# Fitting a nanobody to a Mor transcription activator domain

The site on this Mor transcription activator domain-containing protein, from Eubacteriales, poses a problem of mixed chemistry. Its mostly helical surface places leucine, tyrosine and valine among charged and polar side chains, so a binder must cover greasy patches without stranding groups that need water or a hydrogen-bond partner.

Target sequence: MSYIRAEEVLPQKLLEEIQQYVHGKAIYIPVSEKQEWGSRTDAKGYYQRRNLTIYTEYCNGYTSNELVKKYALSEKSIQRIIRTVKNGVSDNAN

Starting nanobody (VHH): DVQLVESGGGLVQPGGSLRLSCAASESIASILNMAWYRQGPGEQRELVAVILNDGIAAYADSVKGRFTISRDNAKNMVYLLMSNLRPEDTAVYYCNRLNGSPWGQGTQVTVSS

Co-folded model of the target and the binder:
Amino acid sequence: MSYIRAEEVLPQKLLEEIQQYVHGKAIYIPVSEKQEWGSRTDAKGYYQRRNLTIYTEYCNGYTSNELVKKYALSEKSIQRIIRTVKNGVSDNAN
Amino acid sequence: DVQLVESGGGLVQPGGSLRLSCAASESIASILNMAWYRQGPGEQRELVAVILNDGIAAYADSVKGRFTISRDNAKNMVYLLMSNLRPEDTAVYYCNRLNGSPWGQGTQVTVSS
């Protein structure tokens, strides 16, 4: 199982705050006690569904800049999400 | 090459339902993203719904709550259940993998007011 890219799931401003403490490394984020039921079991599914939605909106006329604002992600993250969803088979065909 | 054949379209009244089917010529189990698109008269093609091989799905705002995409990897089928149909849903509907080619003939859905 690949790690989740922080820039694809965290708001850009929060990521920048995290980078003041740690960057360029993989970190483990433990499960929160207040989110252990229901919402935590859907976290991976939530981001997968969000990313499919981003791609769908892109295909249907949203610009990358509009998606950046709507989802509070960097342009690099939006472009990577679009590419990864679009080319899921080709990324696996390395 | 995966060949895809759409079927199940027809003429329906507003508020009606249809189930579209997409038959694949080979296994789709390894294809991560399958999708339904539609193109109405004089319109650009719209991505209507997309589904991962584990069942996670997303929908265009225009059909959310009315359409359900599903897939049966064992039967090499993708489906689109359309409910509460509206005249603006009139289009030729196409099945494909994301970034897939070529396009099939599609199946016509006509919702007459």
């Amino acid at each position: 199982m690949s790690y989740i890219r922080a820039e694809e799931v965290l708001p850009q401003k929060l990521l920048e705050e995290i980078q003041q403490y740690v960057h360029g490394k993989a970190i483990y984020i433990p499960v929160s006690e207040k989110q252990e039921w229901g919402s935590r079991t859907d976290a991976k599914g939530y981001y997968q569904r969000r990313n499919l939605t981003i791609y769908t909106e892109y295909c249907n006329g949203y610009t990358s800049n509009e998606l950046v604002k709507k989802y509070a992600l960097s342009e690099k993250s939006i472009q990577r999400i679009i590419r990864t969803v679009k080319n899921g088979v080709s990324d696996n065909a390395n | 090459d995966v060949q895809l054949v759409e079927s199940g379209g027809g003429l329906v009244q507003p508020g009606g339902s249809l189930r579209l089917s997409c038959a694949a010529s080979e296994s789709i189990a390894s294809i991560l993203n399958m999708a339904w698109y539609r193109q109405g008269p004089g319109e650009q093609r719209e991505l209507v719904a997309v589904i991962l091989n584990d069942g996670i799905a997303a929908y265009a705002d225009s059909v959310k709550g009315r359409f359900t995409i599903s897939r049966d990897n064992a039967k090499n089928m993708v489906y689109l259940l359309m409910s509460n149909l509206r005249p603006e849903d009139t289009a030729v509907y196409y099945c494909n993998r994301l970034n897939g080619s070529p396009w099939g003939q599609g199946t016509q859905v006509t919702v007459s007011s």

All structures and outcomes here are computed predictions, not measurements. Residues are numbered sequentially along each chain rather than by an antibody scheme. Each variant is built on the best design so far and compared with it.

## L32Q

Binder L32, in CDR1, only brushes target G88 and V89. The predicted grip of the L32Q variant tightens, and the swap is kept.

Glutamine settles against target G88. Its amide may suit this lightly engaged position better than a greasy leucine does.

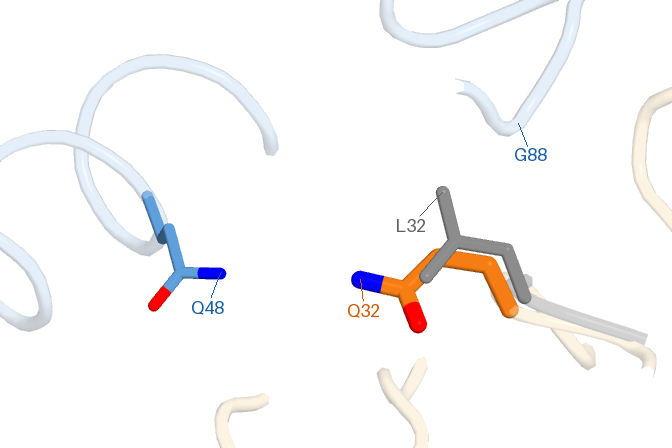
L32Q, with the old side chain in gray, the new one in orange, and target Q48 and G88 in blue. Only one of the repeated predictions is pictured each time, with dashes for its possible hydrogen bonds; a bond that most other predictions lack is treated as absent in the text.

## Y59K

In CDR2, binder Y59 grazes target T56. Predicted binding after Y59K is weaker, so tyrosine stays.

Lysine makes the same faint contact, which leaves the loss unexplained.

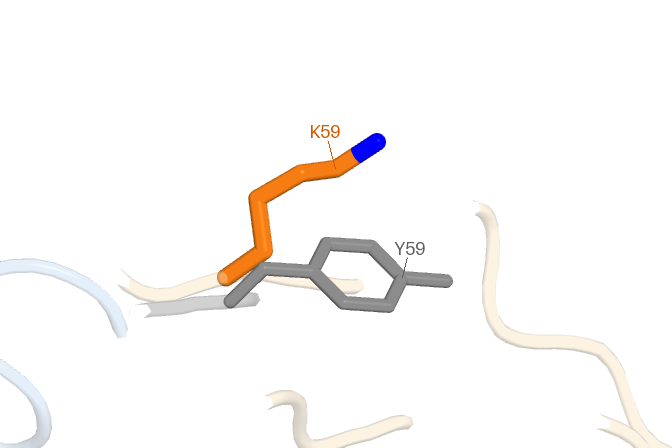
Y59K, with no target residue close enough to be drawn.

## D54G

Consider D54G, which removes a CDR2 side chain that just reaches target Q48. Predicted affinity is neither clearly raised nor lowered, and aspartate is retained.

Glycine has no steady contact with the target, suggesting that the aspartate contributes little at this stage.

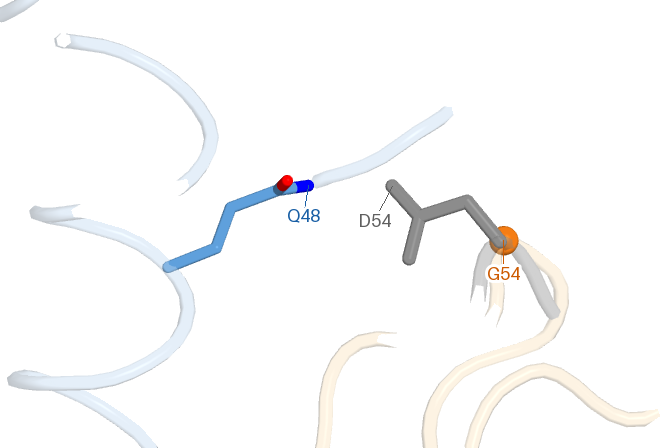
D54G beside target Q48.

## D54W

The same aspartate, lightly touching target Q48, now becomes tryptophan. The modelled grip loosens, and the swap is dropped.

The large ring still only skims Q48. It probably adds hydrophobic surface with nowhere to bury it.

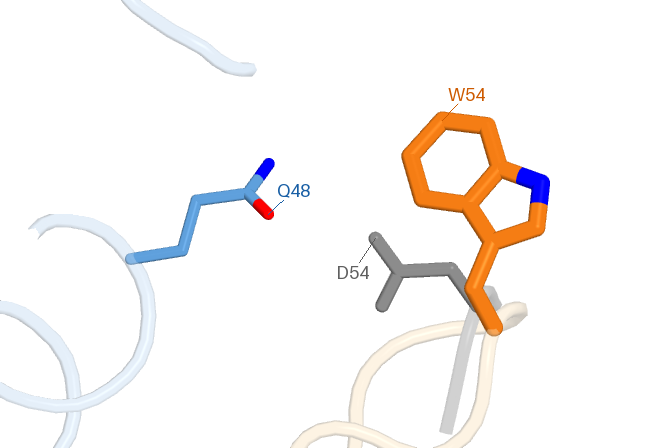
D54W beside target Q48.

## L52N

Binder L52, in CDR2, rests against target Q48 and the target's own L52. Binding after L52N is predicted to be stronger, making this the best design so far.

Asparagine keeps the contact with target L52. Meanwhile, binder D54 gains a hydrogen bond to target Q48, and binder I56 reaches target G45. The more compact, polar residue may let its neighbors fit the helix better.

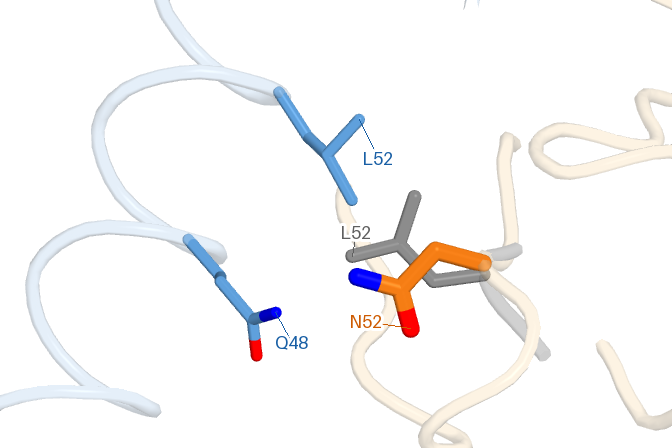
Binder swap L52N with target Q48 and L52.

## I56S

Consider I56S, at a CDR2 isoleucine lying across target G45, Q48 and R49. Predicted affinity is sharply lowered, and isoleucine stays.

Serine still meets Q48 and R49 and hydrogen-bonds to the G45 backbone. However, binder N33 loses its bond to the target V85 backbone, binder D54 its bond to target Q48, and binder N52 its contact with target L52. Nonpolar bulk here seems to help seat the wider interface.

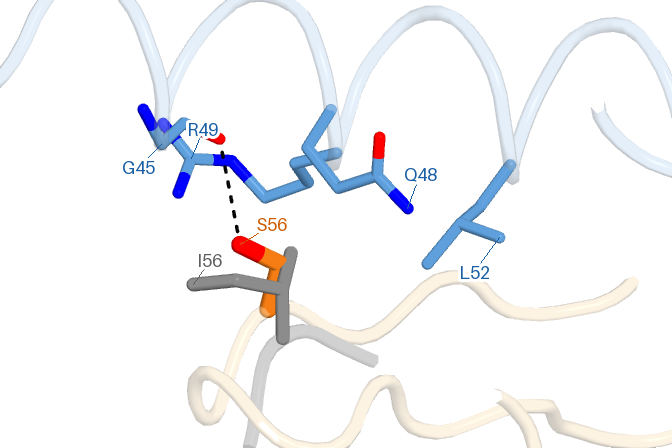
I56S with target G45, Q48, R49 and L52.

## I56V and L98P

This variant pairs I56V, at the residue covering target G45, Q48 and R49, with L98P in CDR3, where leucine contacts target Y55 and V85. The computed grip tightens, and both swaps are carried forward.

Valine holds on to target Q48 and R49, while proline lies against target Y55 and K86. Valine may preserve enough nonpolar bulk and proline may stiffen the loop, but neither can be credited separately.

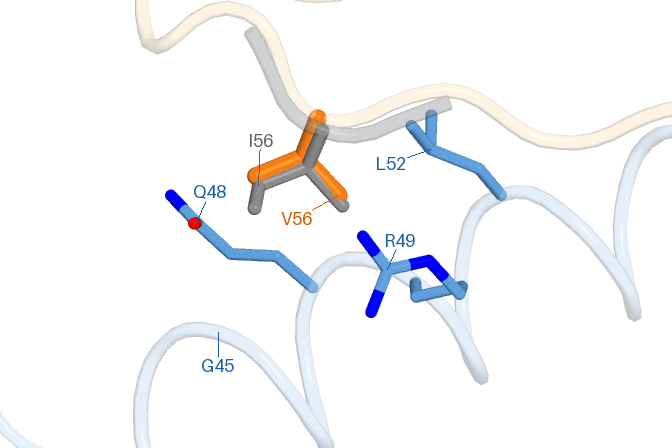
I56V with target G45, Q48, R49 and L52.

## N33L

Binder N33, in CDR1, hydrogen-bonds to the backbone of target V85. Predicted binding after N33L is weaker, so asparagine remains.

Leucine meets target Y55, and binder V56 picks up target L52. These contacts apparently cannot repay the hydrogen bond, which a leucine side chain cannot form.

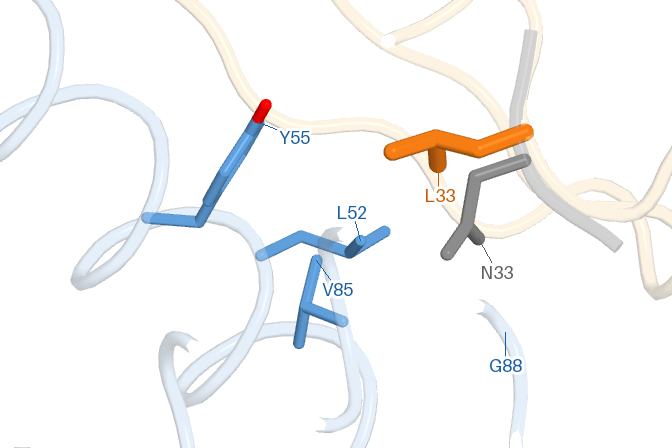
N33L with target L52, Y55, V85 and G88.

## P98G

Consider P98G, which removes the binder ring resting on target Y55 and K86. Expected affinity is greatly lowered, and proline is kept.

The glycine backbone hydrogen-bonds to Y55, but the binder shifts its pose and its N99 no longer leans on target K86. Lost packing and a floppier loop are plausible causes.

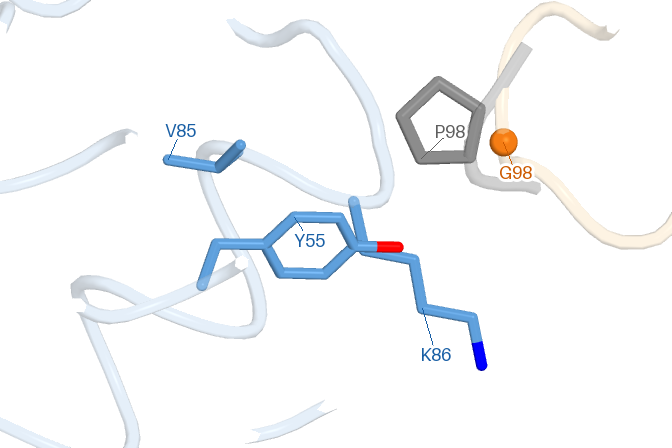
P98G with target Y55, V85 and K86.

## N33T

Threonine replaces binder N33, the hydrogen-bond partner of the target V85 backbone. The predicted grip loosens, and the swap is discarded.

Threonine makes only glancing contact with target L52 and V85, although binder V56 gains a contact with that leucine. Polarity alone seems insufficient, as the bond probably needs asparagine's reach and geometry.

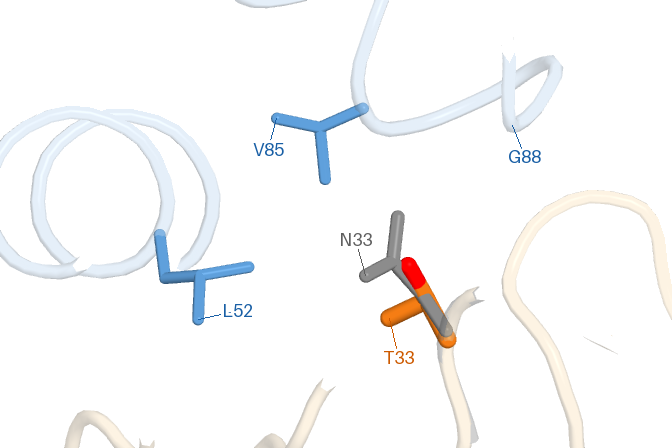
N33T with target L52, V85 and G88.

## V50M

In CDR2, binder V50 sits against target L52. Modelled binding after V50M is about the same, so valine stays.

Methionine keeps that contact and extends to target Y55 and V85. The cost of ordering a flexible side chain may cancel the extra packing.

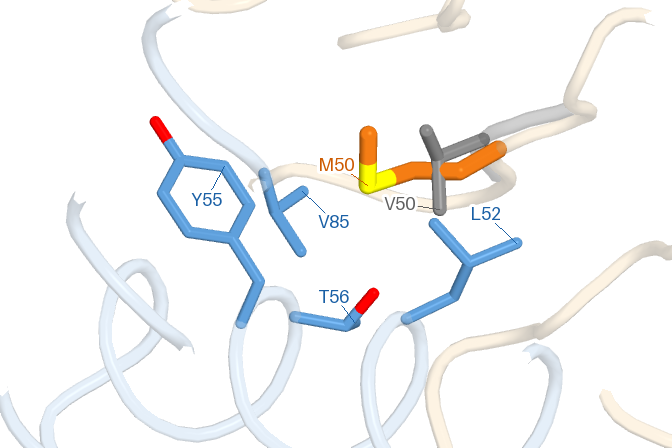
V50M with target L52, Y55, T56 and V85.

## P98N

Consider P98N, which puts an amide where binder proline meets target Y55 and K86. Predicted affinity is lowered, and proline remains.

Asparagine packs against Y55 and hydrogen-bonds both to it and to the target V85 backbone. Those bonds may not offset stripping water from the amide and giving up a compact nonpolar residue.

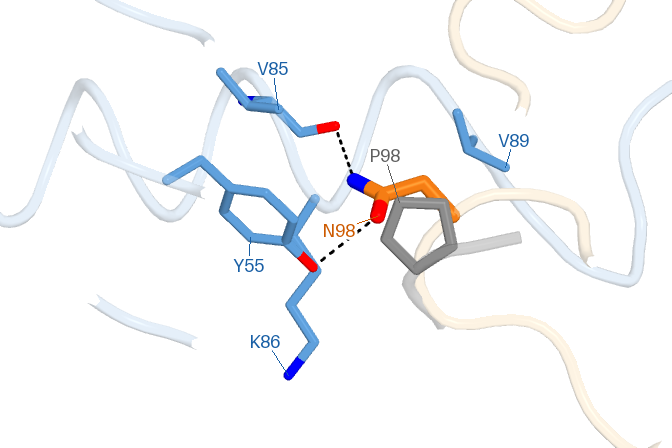
P98N with target Y55, V85, K86 and V89.

## N99H

Binder N99, in CDR3, leans on target K86, shares a backbone-to-backbone hydrogen bond with it, and also bonds to target N87. The computed grip of the N99H variant neither tightens nor loosens appreciably, so asparagine is retained.

Histidine keeps only the backbone bond, while binder D54 gains a salt bridge with target K44. The gain and losses may roughly balance.

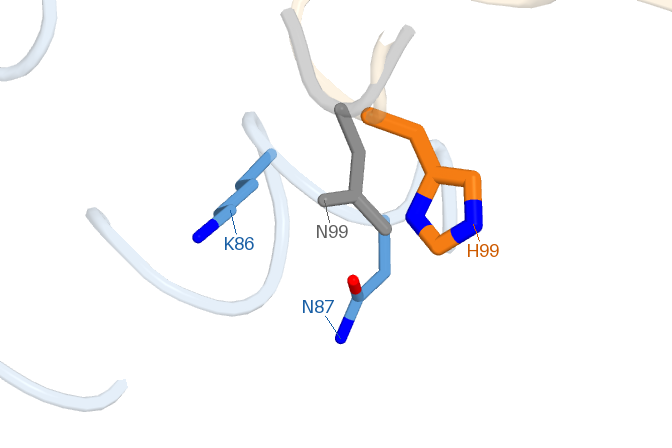
N99H with target K86 and N87.

## A57D

Binder A57, in CDR2, lightly touches target R49 and L52. Predicted binding after A57D is essentially unchanged, and alanine stays.

Aspartate forms a salt bridge and a backbone hydrogen bond with R49, and binder V56 gains contact with target L52. Water competes for surface charges, which may explain why the pairing earns so little.

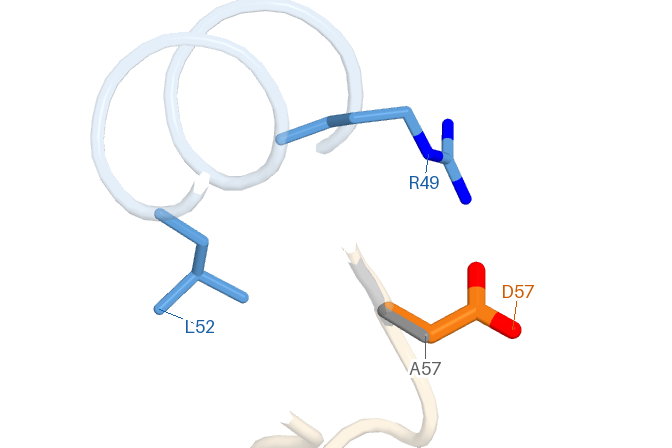
A57D with target R49 and L52.

## P98V

Consider P98V, another swap of the binder proline that contacts target Y55 and K86. Expected affinity is neither noticeably raised nor lowered, and proline is retained.

Valine covers both residues and adds target V85. A compact nonpolar side chain therefore seems sufficient, even without proline's ring.

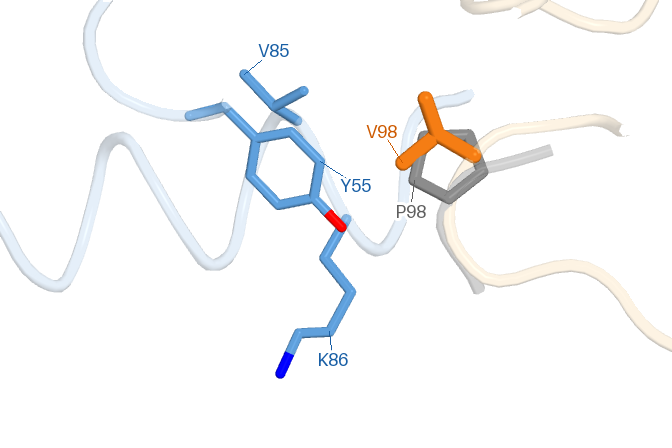
P98V with target Y55, V85 and K86.

## N33L and A58L

Leucines replace both binder N33, bonded to the target V85 backbone, and binder A58, which nestles against target L52 and T53 from CDR2. The predicted grip loosens greatly, and neither swap is kept.

The binder cannot be placed reliably, so its new contacts are unknown. N33L is already unfavorable alone, and the larger loss hints that leucine at 58 crowds the helix.

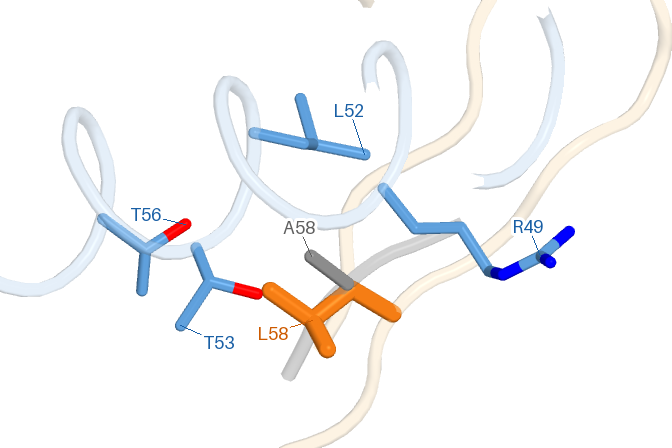
A58L with target R49, L52, T53 and T56.

## D54F and P98F

Phenylalanines replace binder D54, which hydrogen-bonds to target Q48, and binder P98, which rests on target Y55 and K86. Predicted binding after these swaps is weaker, and both are dropped.

Binder F54 merely brushes target K44 and Q48, while F98 contacts target Y55, V85 and K86. Binder N52 gains a bond to target Q48. A poorly buried ring at 54 would echo D54W, but either swap could be responsible.

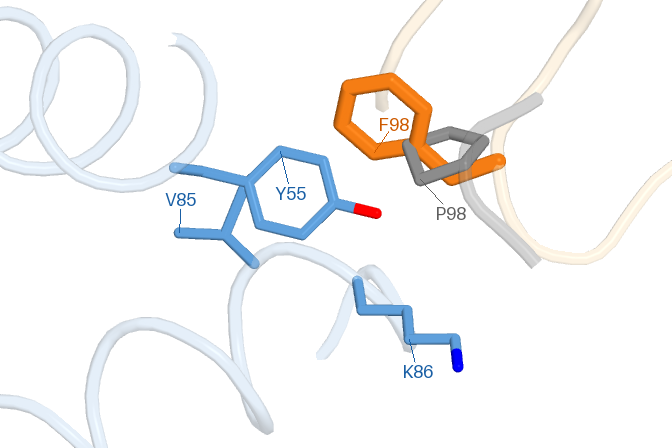
P98F with target Y55, V85 and K86.

## The resulting design

The best design overall carries L32Q, L52N, I56V and L98P. It is predicted to bind far more strongly than the starting nanobody, and its interface is modelled with confidence.

Final sequence: DVQLVESGGGLVQPGGSLRLSCAASESIASIQNMAWYRQGPGEQRELVAVINNDGVAAYADSVKGRFTISRDNAKNMVYLLMSNLRPEDTAVYYCNRPNGSPWGQGTQVTVSS

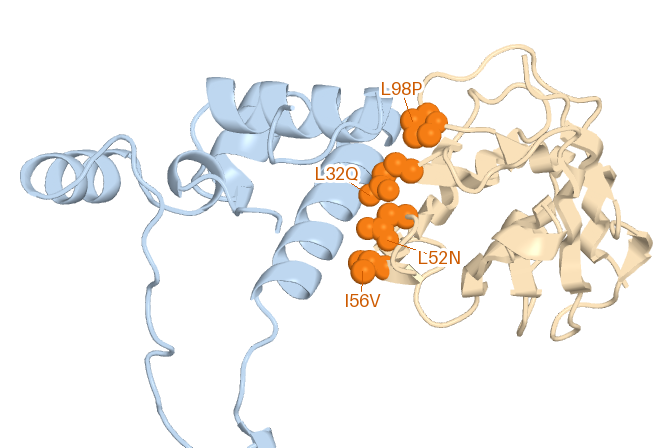
The final complex, with the target in pale blue, the binder in pale orange, and side chains that differ from the start as orange spheres.

## What this target wants from a binder

The predictions favor compact side chains against the target surface around L52 and Y55. Binder V50, N52 and A58 gather on target L52, and asparagine does better than leucine at binder position 52. Position 56 suits a branched nonpolar residue over target Q48 and R49, and position 98 suits proline or valine against target Y55 and K86. The binder's framework L47, never varied, covers target Y55, T56 and C59 and bonds through its backbone to target N60.

Around these contacts, the predictions favor glutamine at binder position 32, beside target G88, and asparagine at 33, reaching the target V85 backbone. Binder D54 bonds to target Q48, and binder N99 engages target K86 and N87, though histidine serves about as well at 99.

The swaps to avoid in the binder are serine at 56, glycine or asparagine at 98, leucine or threonine at 33, lysine at 59, tryptophan at 54, and probably added bulk at 58. Extra contacts, even a new salt bridge, do not by themselves raise predicted affinity.